An isoleucine on a loop of SgcB, a putative phosphotransferase enzyme IIB component from Escherichia coli, is the landmark of this binding site. An 86-residue helical minibinder starts out with side chains from its second and third helices gathered around it. All structures and binding effects described here are inferred by computation, and none has been observed in an experiment.

The target sequence: MKKILVACGTGMSTSTMIAHKLQEFLTEQGISATTAQCCLNEIPLNCNGMDLIVTSMRTNSDYGIPTLNGAALLTGINDDALKQQIKALLTQ

The starting binder: SKHILRASIRELRRALRAAQRDPDSEEVYQMLKRVLRKQARIIKRNKAAFDAPANRELSDEVKDLIVKLHEHVDGYEARQAAAANN

Folding the sequences together gives this model.
Amino acid sequence: MKKILVACGTGMSTSTMIAHKLQEFLTEQGISATTAQCCLNEIPLNCNGMDLIVTSMRTNSDYGIPTLNGAALLTGINDDALKQQIKALLTQ
Amino acid sequence: SKHILRASIRELRRALRAAQRDPDSEEVYQMLKRVLRKQARIIKRNKAAFDAPANRELSDEVKDLIVKLHEHVDGYEARQAAAANN
């Protein structure tokens, strides 16, 4: 089972929307995964044991875990490319 | 096809400026939600244009603006929830 940390900058509503879209896609692909949510500044406290970090915005920080900008899941723009990238990372 | 993306950018920029000017206005908050719903519909109906590699720079700006508007919506809701608890 894969573990994904979804992080956003202020409230949790945006990360909840991203987590929902992500889980919907992974279920469609037959990938067993769980999501956890936190604020961006809490990633260092919450990232241990995670297979992937998905953020609501661009970040330049290196957490030692694959990190992707998840804005495409929120906006629906270029979301196919992001979804394939996530699938590749989780099935390697 | 760039006309659609530029129109979206203009509307999103106008909405963002309103949110920055009046971050605690209920009227602005409701307008942001309407703009975000409208833009989601436009993007869905015009996905080929928004996803086209030739339009990447413009579509990246649209994405950045939508994320910023969502952050203002989330911030307003969080501040309203905090005020209700005090």

That isoleucine is target I77. Every substitution below is made in the binder, and each variant is compared with the reference, the best design so far.

What happens with D51->H, S59->Y and D64->Q together? The variant is computed to be unfavorable. H51 on helix 2 and Y59 on helix 3 both pack against target I77 and N78 and hydrogen bond to that loop, while position 64 stays out of contact. However, binder K47 loses its salt bridge to target D79 and its hydrogen bond to the target G76 backbone, which may outweigh the additions.

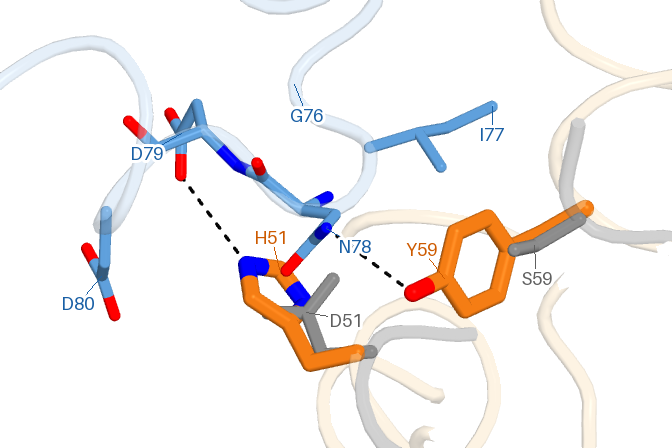
D51->H and S59->Y beside target G76 through D80, with old side chains in gray, new ones in orange and target residues in blue. Here and below, any dashes link polar atoms that lie close in one sampled model; the text counts only contacts that most of the models share.

How do A7->F and F50->L fare? The pair is computed to be neutral, so the reference stands. Position 7, on helix 1, has no lasting contact with the target as either residue. On helix 2, F50 rests against target I77, whereas the smaller leucine only grazes I77 and N78.

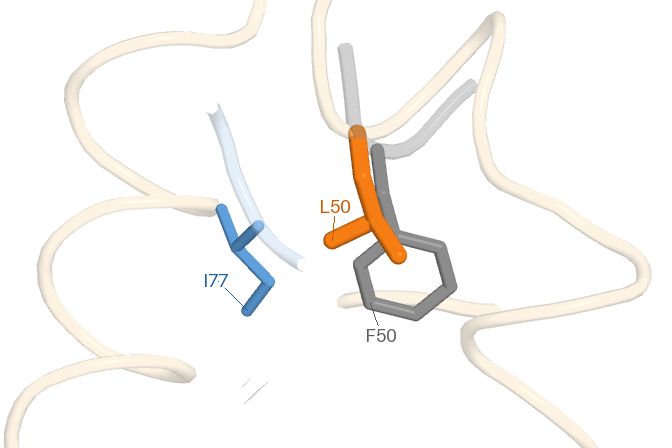
F50->L near target I77, with the old binder overlaid on the new pose.

Does removing a charge with D74->N matter? The computed result is essentially unchanged. Late in helix 3, the aspartate lies against target G11 and S13 and hydrogen bonds to T14. Asparagine bonds to target S13 and T14, suggesting that a neutral polar group can also satisfy this hydroxyl-rich spot.

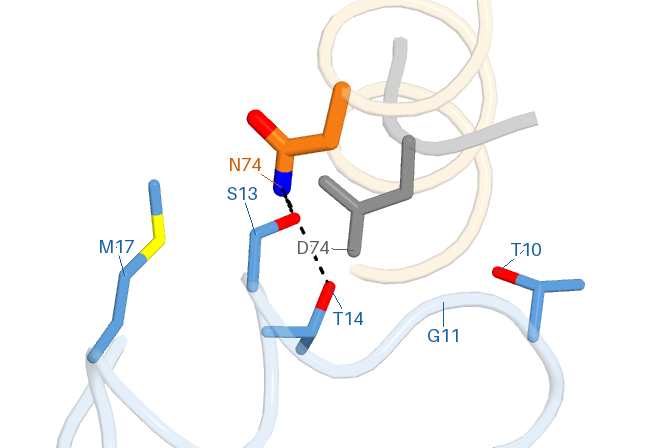
D74->N among target T10, G11, S13, T14 and M17.

What does a bulky ring do in D64->W? It too is computed to be neutral. Neither residue keeps a steady hold on the target from this helix 3 position, so the added surface apparently goes unused.

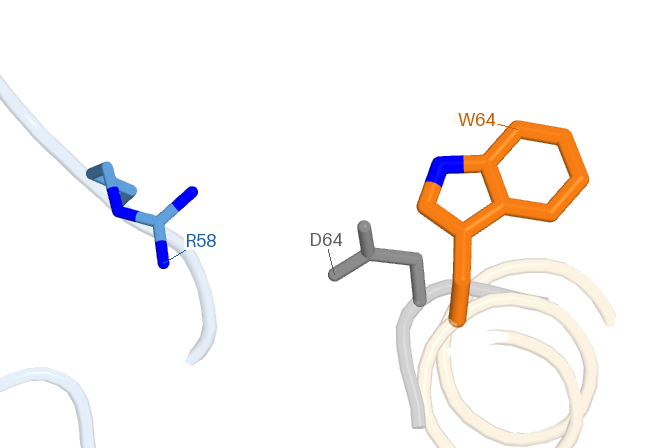
D64->W shown with target R58.

What about D51->H with V67->L and H70->N? This combination is computed to be unfavorable. On helix 3, position 67 shifts from target A71 to T75, and position 70 keeps target L74 but gives up M17. H51 bonds to the backbone of target G76 and N78, while binder K47 again loses G76 and D79, pairing with target D80 instead. Histidine may be displacing the lysine, though it is never tested alone.

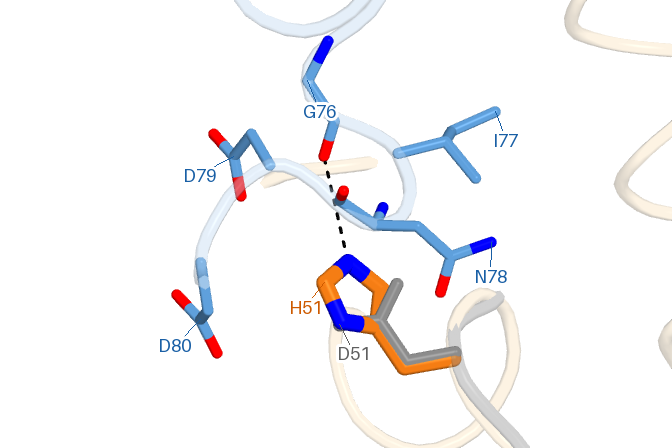
D51->H beside target G76 through D80, with the old binder overlaid on the new pose.

How does the binder respond to K47->L, R56->Y and E71->Q? The effect is computed to be strongly unfavorable, and the binder can no longer be placed reliably on the target. In the reference, R56 and E71 on helix 3 only brush the target, while K47 on helix 2 holds target G76 and D79. A leucine side chain can form neither of those polar links. That is a plausible cause, but the three substitutions cannot be separated.

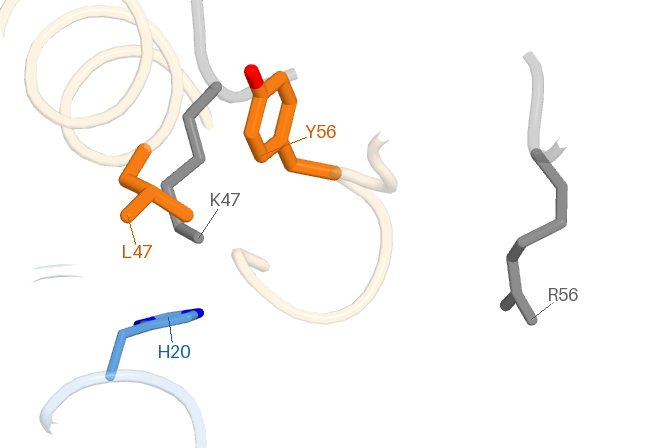
K47->L and R56->Y with target H20, the old binder overlaid on the new pose.

Does the longer amide of D74->Q make a difference? No appreciable one is computed. Glutamine preserves the hydrogen bonds to target T14, adds one to S13 and reaches M17, while binder H70 slips off target L74. Again, hydrogen bonding seems to matter more here than charge.

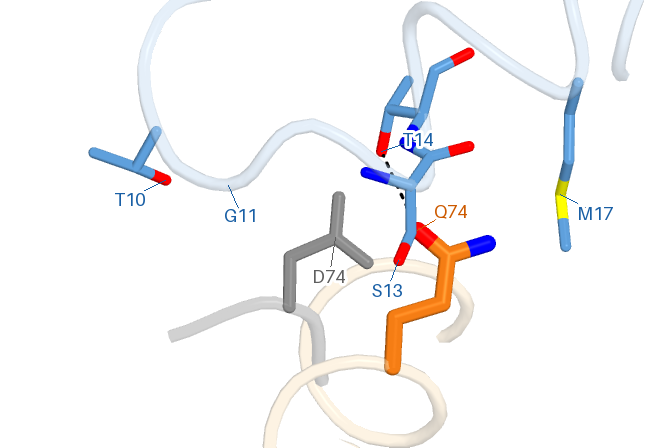
D74->Q among target T10, G11, S13, T14 and M17.

And F50->L on its own? The substitution is computed to be neutral and is not kept. Leucine sits against target I77 as phenylalanine does, so this hydrophobic contact appears not to need an aromatic ring.

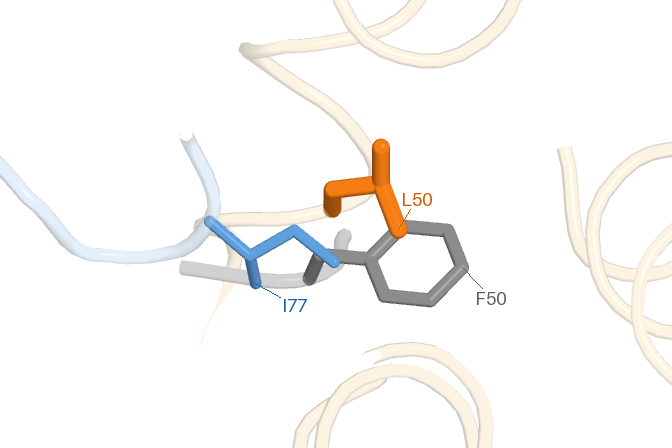
F50->L next to target I77.

What comes of I43->T, on helix 2? The variant is computed to be level with the reference. Threonine is smaller and more polar, but it shares isoleucine's branched shape and still meets target I77. Elsewhere, binder E71 picks up hydrogen bonds to the backbone of target G9 and T10.

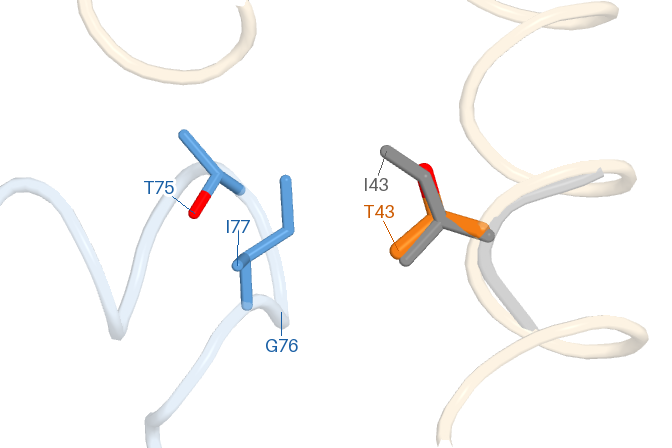
I43->T beside target T75, G76 and I77.

Do V67->F and E77->S shift the balance? Together they are computed to be neutral. Valine touches target A71, and phenylalanine extends that contact to L74 and T75. Farther along helix 3, serine drops the faint contact that binder E77 has with target S13. Broader packing brings no net gain in this pairing.

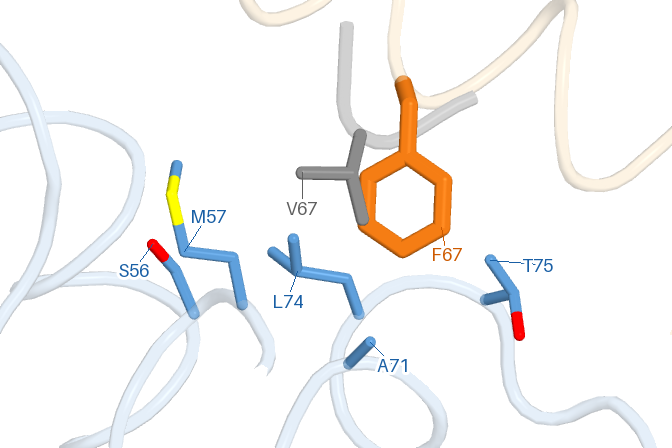
V67->F among target S56, M57, A71, L74 and T75.

What does deleting a hydroxyl with S59->A do? It is computed to be favorable, and this variant becomes the reference. Serine skims target I77 and N78, and alanine skims only I77, so the contacts do not explain the gain. Alanine's greater preference for helices may steady helix 3.

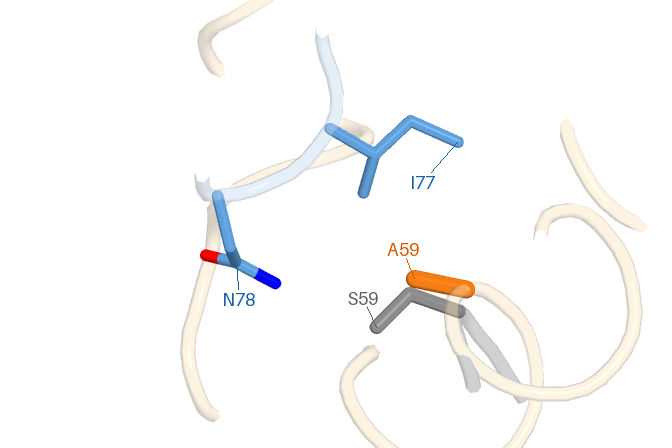
S59->A near target I77 and N78.

With A59 in place, how do V67->M and G75->E perform? Their computed effect is negligible, and neither is retained. Methionine adds target L74 to the existing contact with A71, while position 75 remains at the fringe of target T10. Binder D74 loses its bond to the target T14 backbone.

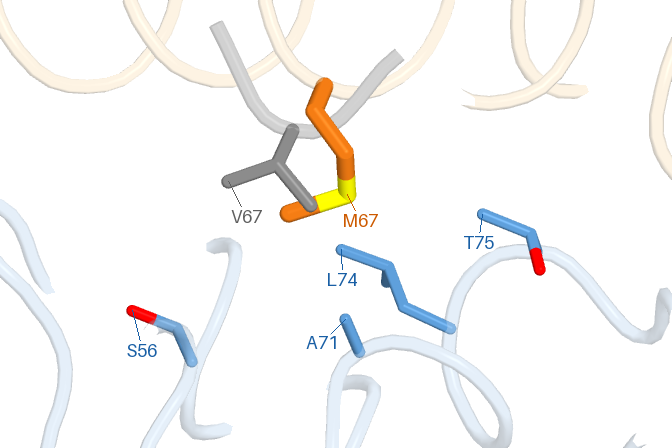
V67->M among target S56, A71, L74 and T75.

What if F50->L is paired with K63->Q? The result is computed to be strongly favorable, and both substitutions enter the reference. L50 maintains the contact with target I77. On helix 3, K63 simply leans on target T75 and I77, whereas Q63 packs against A71 and T75 and hydrogen bonds to T75 and the A72 backbone. An amide can both donate and accept hydrogen bonds, and it is easier to bury than a charge. Since F50->L alone is neutral in the starting binder, glutamine is the likelier source of the gain, although the two may cooperate.

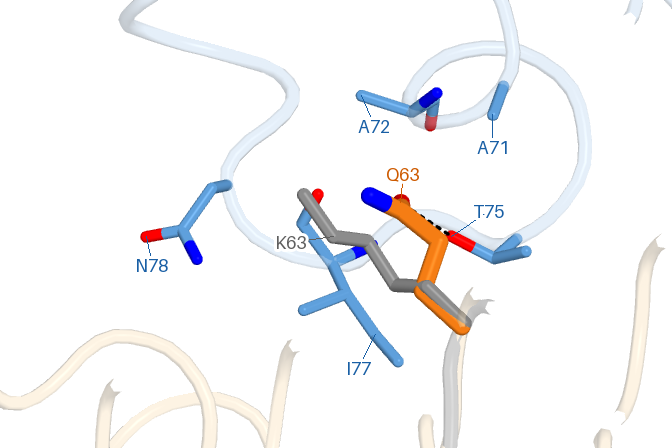
K63->Q among target A71, A72, T75, I77 and N78.

Where do Q63->K, E71->D and G75->E lead? This variant is computed to be strongly unfavorable. Restoring lysine removes the hydrogen bonds to target A72 and T75. In the reference, binder E71 bonds to target T10 and S56 and lies against M57, but the shorter aspartate hardly reaches M57 and makes none of those bonds. Position 75 also loses its backbone bond to target T10. Any of these losses could contribute.

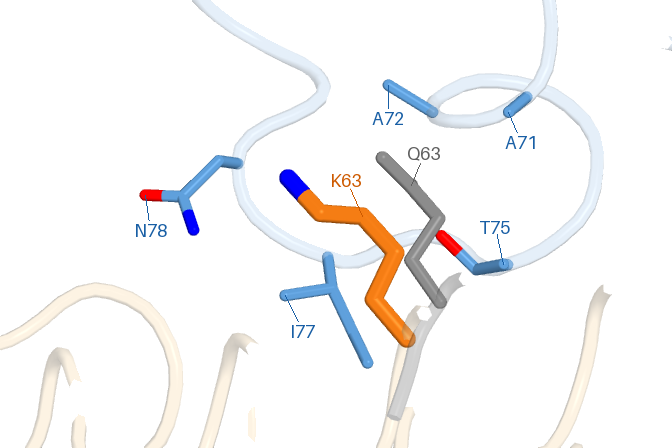
Q63->K among target A71, A72, T75, I77 and N78.

How about Q39->Y, H70->M and Y76->F? The trio is computed to be favorable, and all three are carried forward. Positions 39 on helix 2 and 76 on helix 3 make no stable target contact before or after. M70 lets go of target M17 but keeps L74, a natural partner for a flexible nonpolar chain. Meanwhile binder I43 gains target T75, and binder E71 bonds to target T14. The benefit cannot be assigned to any one substitution.

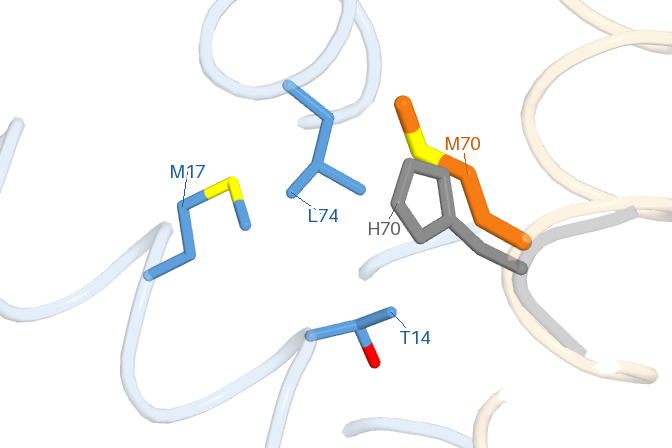
H70->M with target T14, M17 and L74.

What follows from L50->M and D51->T? A strongly unfavorable effect is computed, leaving the reference as it is. Methionine still meets target I77, and threonine still touches N78, but the aspartate's hydrogen bond to the N78 backbone is gone. So are the bonds from binder K47 and Q63 to the backbone of target G76 and A72, respectively. The pair seems to loosen the fit along this whole stretch.

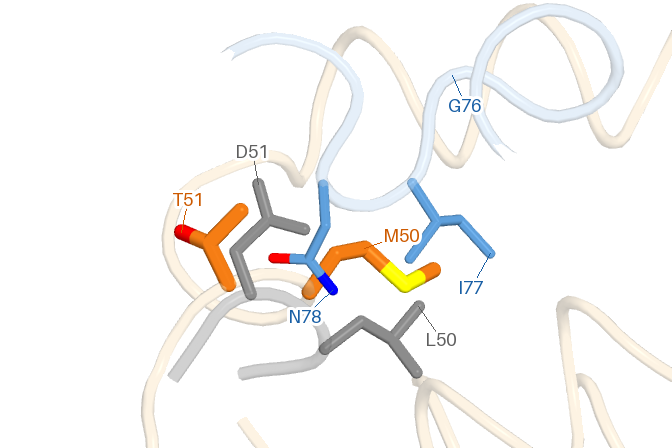
L50->M and D51->T beside target G76, I77 and N78.

How do the larger side chains of M70->W and D74->Q fit? They are computed to be unfavorable and are not adopted. Tryptophan leaves target L74 for T14 and M17. In this reference, binder D74 bonds to the backbone of target M12, S13 and T14, at the start of a helix, where exposed NH groups suit a carboxylate. Glutamine retains only a bond to the S13 side chain. Because D74->Q is neutral in the starting binder, the cost may come from tryptophan, from the aspartate's fuller role here, or from both.

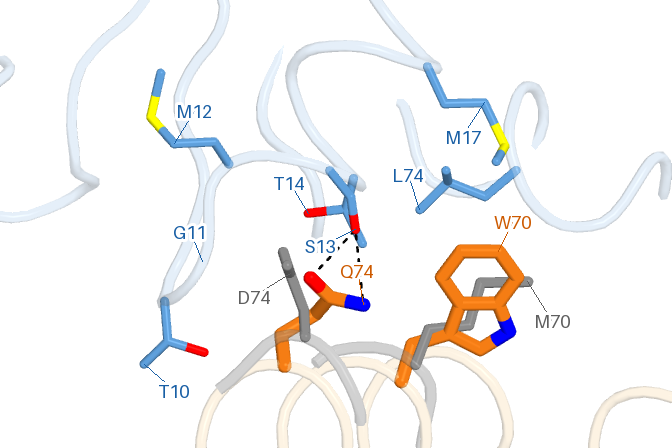
M70->W and D74->Q with target T10 through T14, M17 and L74.

The best design overall carries Q39->Y, F50->L, S59->A, K63->Q, H70->M and Y76->F, and is computed to be far more favorable than the start.

Its sequence: SKHILRASIRELRRALRAAQRDPDSEEVYQMLKRVLRKYARIIKRNKAALDAPANRELADEVQDLIVKLMEHVDGFEARQAAAANN

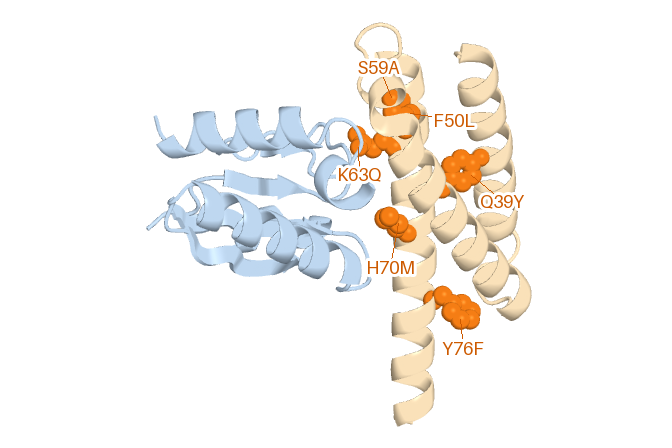
The whole final complex, with the target in pale blue, the binder in pale orange and side chains that differ from the start as orange spheres.

For this target, the predictions favor a hydrophobic center flanked by hydrogen bonds, many of them to the target's backbone. Binder I43, L50, I66, V67 and M70 supply medium-sized nonpolar side chains over target M57, A71, L74, T75 and I77. Threonine is tolerated at position 43 and phenylalanine at 50, variants with more bulk at 67 gain nothing, and alanine is preferred to serine at 59.

Around that center, the favored design places a neutral amide at binder position 63 for target A72 and T75, a lysine at 47 for target G76 and D79, and an aspartate at 51 for the target N78 backbone. A glutamate at binder position 71 has the reach for target G9, T14 and S56, and position 74 offers a hydrogen bond acceptor to target M12 through T14.

The predictions argue against combinations that replace binder K47, D51 or E71, restore lysine at 63, or put tryptophan at 70, although each of those warnings rests on variants with several substitutions. Above all, they favor keeping the hydrogen bonds to the backbone on either side of target I77.